Design review of a minibinder against a Bacteroidota protein-glutamate methylesterase

The target was a protein-glutamate methylesterase from Bacteroidota, or possibly one domain of it. Its site consisted mainly of helices and loops, with hydrophobic side chains bordered by charged ones.

Target sequence: MQYEAVVIGVSAGGLAALSGILKELPVDFALPVIIIQHRSREERTLLEEVMQAKCRIRIKQADEKERIERSVVYFAPADYHLLIEKDRSFSLSRDMPVNFSRPSVDVLFMAASEVYGDRLIAMILTGAGKDGAEGVRAVRQRGGLTVAQDPEDAFFPDMPRAAIETGCVQYILKPTELKNLLLNIGGK

Starting binder, 87 residues: HHYTREEAMGMADRVVDKAEERIPEAEAALAEARGAGASEEVISDAATRASNLKRALEAGKKYKKMGGIESPMNVELIFLLLDVVYG

The binder met the site through helix 2, helix 3 and the loop between them. All structures, and all gains, losses and ties in binding, were computed estimates rather than measurements. Each trial was made on and compared with the reference, the best design up to that point.

Trial 1. The change p.Met73Lys replaced a helix 3 methionine that lay against target Leu15, Arg39 and Glu43, its backbone hydrogen-bonded to Glu43. By prediction, it probably left the binder holding the target far less tightly. No reliable pose emerged. Lysine may have been unwelcome between the target's hydrophobic Leu15 and positive Arg39.

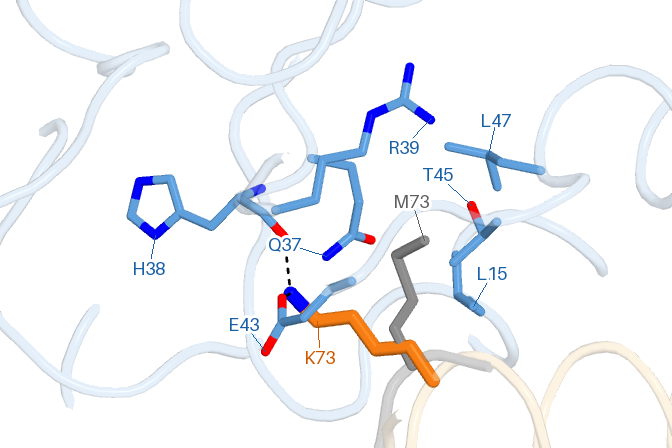
Binder change p.Met73Lys, with the old side chain gray, the new one orange, and target residues including Leu15, Arg39 and Glu43 blue. These views use one predicted model apiece and draw its polar contacts as dashes; the text goes by what most predictions agree on, which may be fewer bonds.

Trial 2. In helix 3, p.Asp83Leu replaced an aspartate that formed a salt bridge with target Lys54. With it in place, predicted binding fell sharply. The complex could not be modelled with confidence. Leucine cannot pair with a charge, so losing the bridge was a plausible cause.

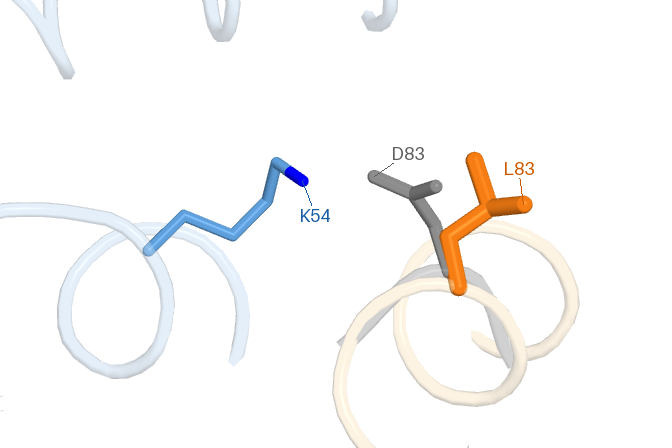
Binder change p.Asp83Leu beside target Lys54.

Trial 3. In helix 2, p.Arg55Tyr replaced an arginine resting on target Gln52 and Ala53. The variant was predicted to be strongly affinity-lowering. Its placement was uncertain, but a rigid ring may have fitted this helical surface less well than a flexible chain.

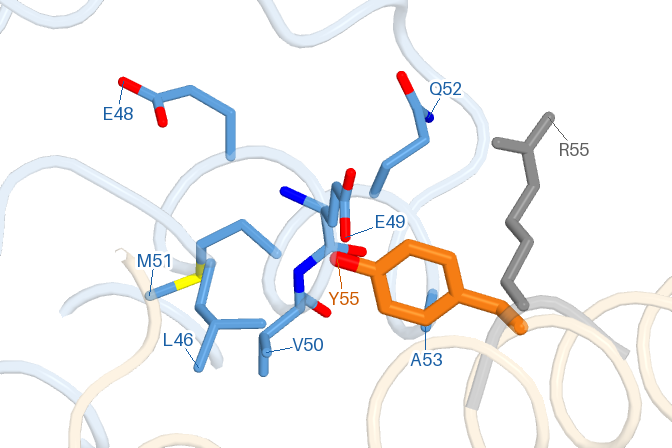
Binder change p.Arg55Tyr, overlaid on the reference pose, with target residues including Glu49, Gln52 and Ala53.

Trial 4. The change p.Asp83Tyr put an aromatic ring in place of the binder's salt-bridge partner for target Lys54. The modelled binder probably bound much less tightly, and it had no dependable pose. As with leucine, a larger, uncharged residue had displaced the acid, suggesting that this reference relied on the charge pair.

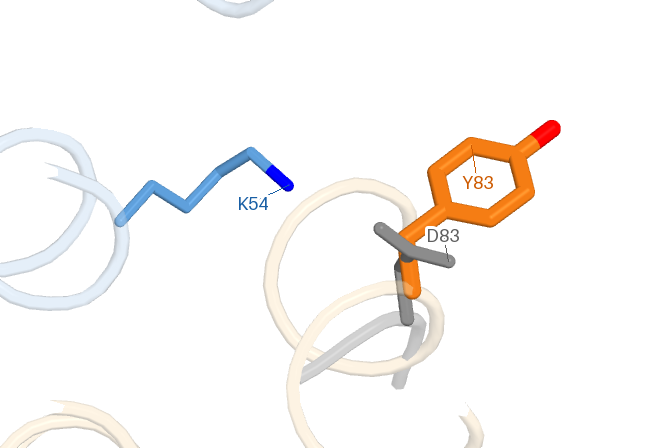
Binder change p.Asp83Tyr beside target Lys54.

Trial 5. In helix 2, p.Thr48Val replaced a threonine that touched and hydrogen-bonded to target Arg56. With valine in place, predicted binding rose, and the variant became the reference. Binder Val48 kept the contact without the hydrogen bond. Valine has nearly the shape of threonine and suits a helix somewhat better, so packing may have mattered more here than the hydroxyl.

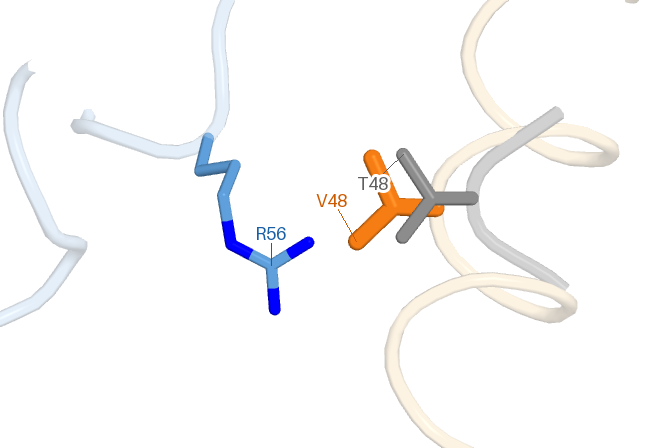
Binder change p.Thr48Val beside target Arg56.

Trial 6. The change p.Met73Glu put an acid where the binder's methionine met target Leu15, Arg39 and Glu43. It was computed to be strongly affinity-lowering, and no trustworthy pose was found. Since both charges had now fared badly, the position seemed to prefer an uncharged, hydrophobic chain.

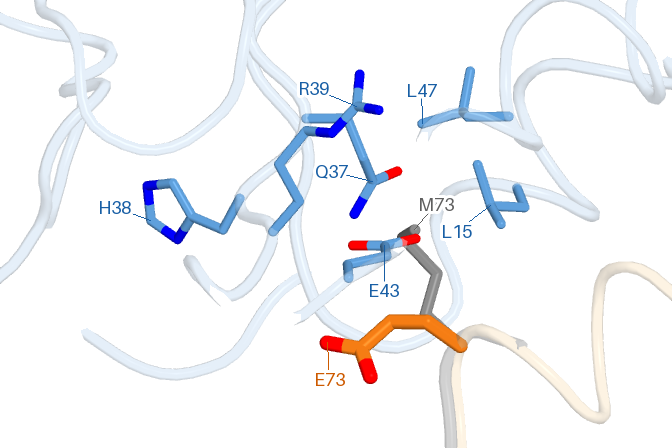
Binder change p.Met73Glu with target residues including Leu15, Arg39 and Glu43.

Trial 7. This trial combined p.Lys62Glu in helix 2 with p.Glu76Met in helix 3. The lysine had touched target Leu46 and formed a salt bridge with target Glu49, while the glutamate had lain against target Leu15. The pair probably left binding far weaker, according to the prediction. Binder Glu62 retained only target Leu46, binder Met76 met target Leu15 and Ala16, and binder Met73 reached target Gln37. Turning a salt bridge into a pairing of like charges was a likely cost, though neither change was tested alone.

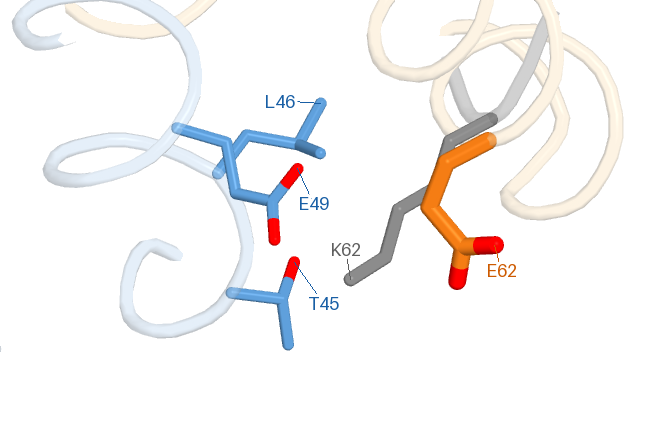
Binder change p.Lys62Glu with target Thr45, Leu46 and Glu49.

Trial 8. Here p.Ser44Asp in helix 2 accompanied p.Leu81Asn in helix 3. In the reference, the serine hydrogen-bonded to target Arg56 and the leucine sat against target Val50. With both changes in place, predicted binding fell steeply, leaving no reliable pose. A polar amide would be a poor partner for that valine, but the aspartate might also have contributed.

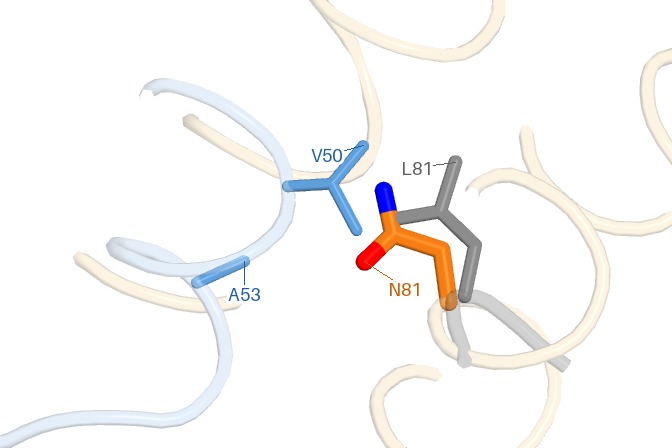
Binder change p.Leu81Asn with target Val50 and Ala53.

Trial 9. This trial paired p.Asn52His in helix 2 with p.Gly67Pro in the loop. The asparagine had touched target Ala53 and hydrogen-bonded to its backbone, whereas the glycine had no lasting contact. The variant was predicted to be strongly affinity-enhancing and became the reference. Binder His52 lay along target Ala53, Lys54 and Cys55, hydrogen-bonding to the backbones of Ala53 and Cys55. The proline made no persistent contact, but nearby binder Tyr63 gained a hydrogen bond to the backbone of target Leu46, and binder Met66 reached target Arg44 and Thr45. Binder Ser44 lost its hydrogen bond to target Arg56, and binder Leu77 and Val84 drew away from target Leu46 and Ala53, respectively. The histidine's wider reach, a loop stiffened by proline, or both could have explained the gain.

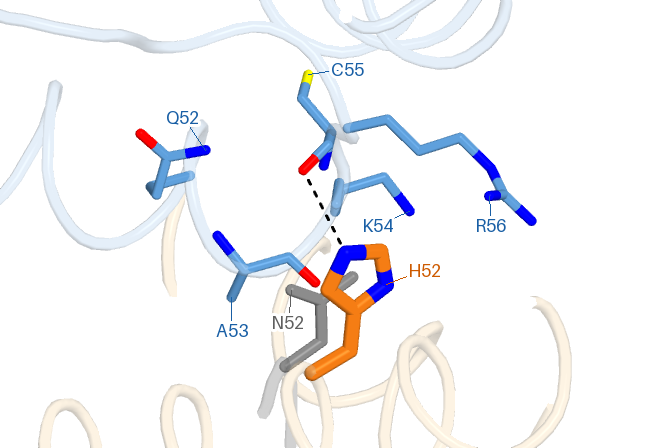
Binder change p.Asn52His with target residues Gln52 through Arg56.

Trial 10. The changes p.Met73Arg and p.Glu76Asn both lay in helix 3. The methionine now nestled among target Leu15, Gln37, Arg39, Thr45 and Leu47, and the glutamate hydrogen-bonded to the backbones of target Gly13 and Leu15. Together they probably left the modelled binder less tightly bound. Binder Arg73 instead met target Glu43 and Thr45 and hydrogen-bonded to the backbone of target His38, while binder Asn76 only grazed target Leu15. The new polar contacts apparently did not repay the lost packing and backbone bonds.

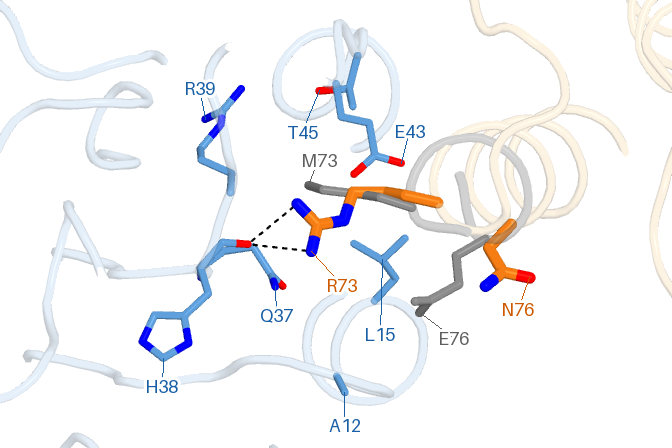
Binder changes p.Met73Arg and p.Glu76Asn with target residues including Leu15, His38, Glu43 and Thr45.

Trial 11. Next, p.Arg55Thr was combined with p.Asp83Tyr. The arginine had rested on target Gln52 and Ala53, and the aspartate by now only brushed target Lys54. With these in place, predicted binding fell. Binder Thr55 kept only target Ala53, and the tyrosine likewise just brushed target Lys54. Binder Glu76 lost its hold on target Gly13, while binder Val84 regained target Ala53. Threonine's shorter reach may have mattered, but the tyrosine had been harmful alone in trial 4 and could have contributed.

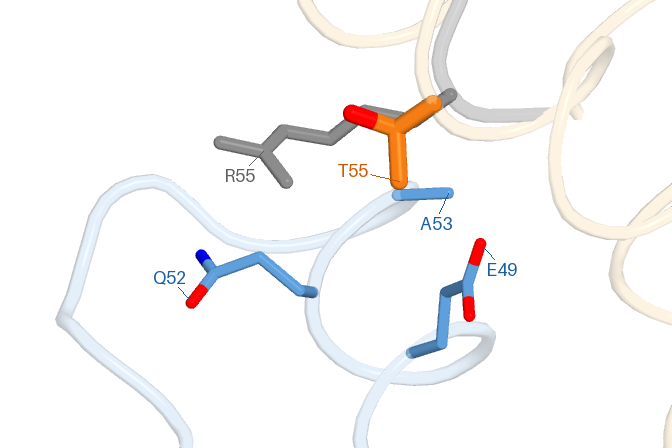
Binder change p.Arg55Thr with target Glu49, Gln52 and Ala53.

Trial 12. In helix 2, p.Val48His and p.Glu58Asp replaced a valine lying against target Arg56 and a glutamate that scarcely reached target Glu49. The variant was predicted to be roughly affinity-preserving, and the reference stayed. Binder His48 still met target Arg56, and binder Asp58 had no regular partner. Binder His52 lost its hydrogen bond to target Ala53 and its contact with target Lys54. Both changed positions appeared tolerant, unless opposing effects cancelled.

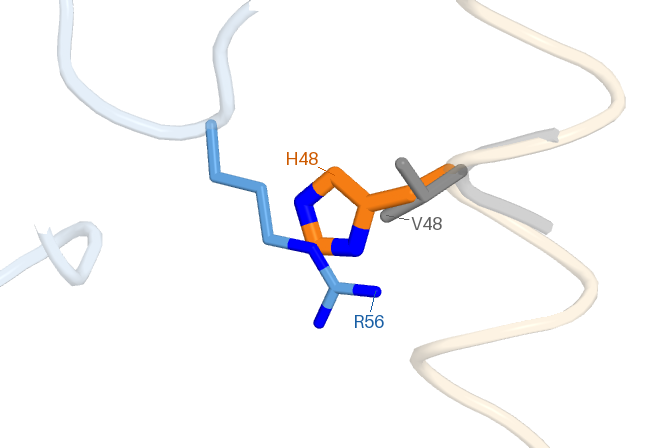
Binder change p.Val48His beside target Arg56.

Trial 13. In the loop, p.Ser71Lys replaced a serine that touched and hydrogen-bonded to target Glu43. As computed, the binder probably held the target less tightly. The lysine lay against target Glu42 instead, without a salt bridge. Binder Tyr63 and Met66 lost the contacts gained in trial 9, although binder Leu77 and Val84 recovered their earlier ones. The long side chain may have unseated the loop, despite the acids nearby.

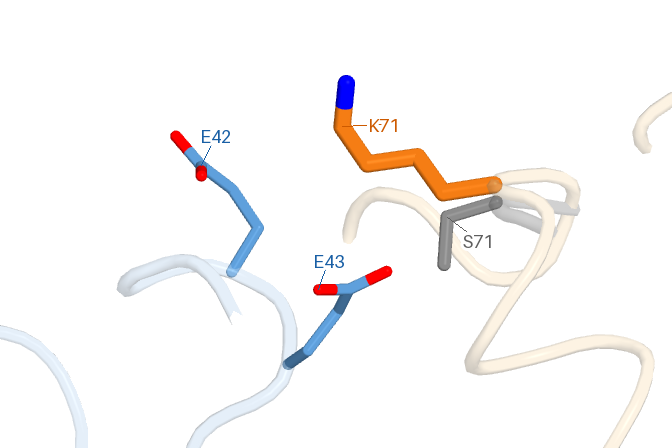
Binder change p.Ser71Lys with target Glu42 and Glu43.

Trial 14. In helix 3, p.Glu76Gln came with p.Leu77Phe. The glutamate had hydrogen-bonded to the backbones of target Gly13 and Leu15, and the leucine had sat among target Leu15, Leu47 and Val50. With both in place, predicted binding fell sharply. Phenylalanine kept the leucine's partners, but glutamine hardly reached target Leu15. Binder Tyr63 lost its backbone hydrogen bond, binder Met66 and Ser71 lost packing against target Thr45 and Glu43, respectively, and binder Val84 gained target Ala53. The bulkier ring may have wedged the surfaces apart, though it was not tested alone.

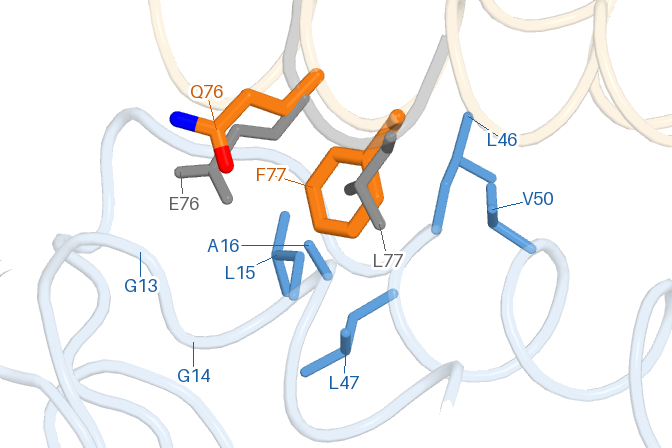
Binder changes p.Leu77Phe and p.Glu76Gln with target residues including Gly13, Leu15, Leu47 and Val50.

Trial 15. Here p.His52Asn was paired with p.Glu76Gln. The histidine had spanned target Ala53 to Cys55, and the glutamate had held the backbones of target Gly13 and Leu15. The variant was computed to be about affinity-preserving, so the reference stood. Binder Asn52 touched and hydrogen-bonded to target Ala53 only, binder Gln76 touched target Leu15 without hydrogen bonds, and binder Met73 lost target Leu47. These thinner contacts did not explain the tie. The result hinted that the proline mattered in trial 9 and the phenylalanine in trial 14, without proving either.

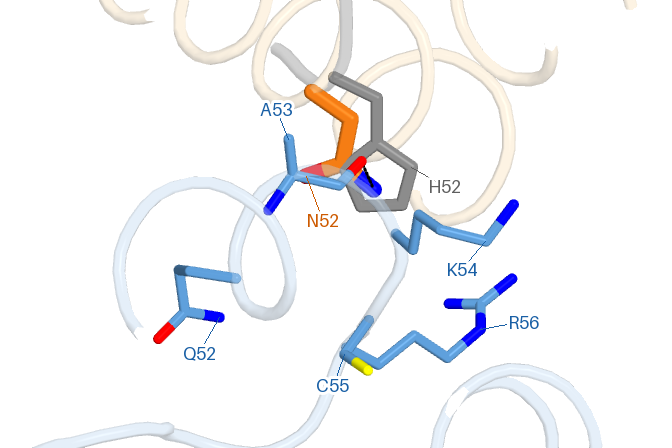
Binder change p.His52Asn with target residues Gln52 through Arg56.

The best design overall came from trial 9 and carried p.Thr48Val, p.Asn52His and p.Gly67Pro. It was predicted to bind far better than the starting binder, through a confidently modelled interface.

Final binder: HHYTREEAMGMADRVVDKAEERIPEAEAALAEARGAGASEEVISDAAVRASHLKRALEAGKKYKKMPGIESPMNVELIFLLLDVVYG

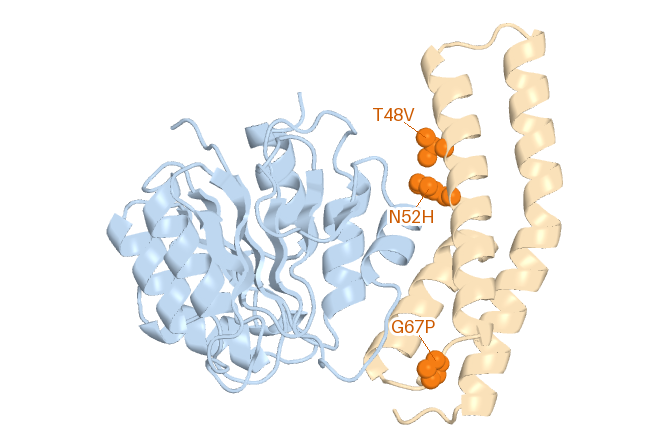
The final complex, with the target pale blue, the binder pale orange, and binder Val48, His52 and Pro67 as orange spheres.

The predictions favored a hydrophobic center on helix 3, where binder Met73, Leu77, Leu80 and Leu81 together covered target Leu15, Leu47 and Val50. Along helix 2, they favored designs that paired binder Lys62 with target Glu49 and binder Asp45 with target Arg56, and kept the long binder Arg55 over target Gln52 and Ala53. Binder position 48 did better with valine than threonine and seemed to accept histidine. Binder His52 and Glu76 bonded to the target backbone, although asparagine and glutamine together served about as well. The preferred binder loop held Pro67 and a small, hydrogen-bonding Ser71, with binder Met66 and nearby Tyr63 against target Leu46.

On the binder, the predictions argued against either charge at position 73, tyrosine at 55, lysine at 71, and leucine or tyrosine in place of Asp83. Less certainly, because they appeared only in paired changes, they also disfavored an acid at 62, an aromatic ring at 77 and a polar side chain at 81.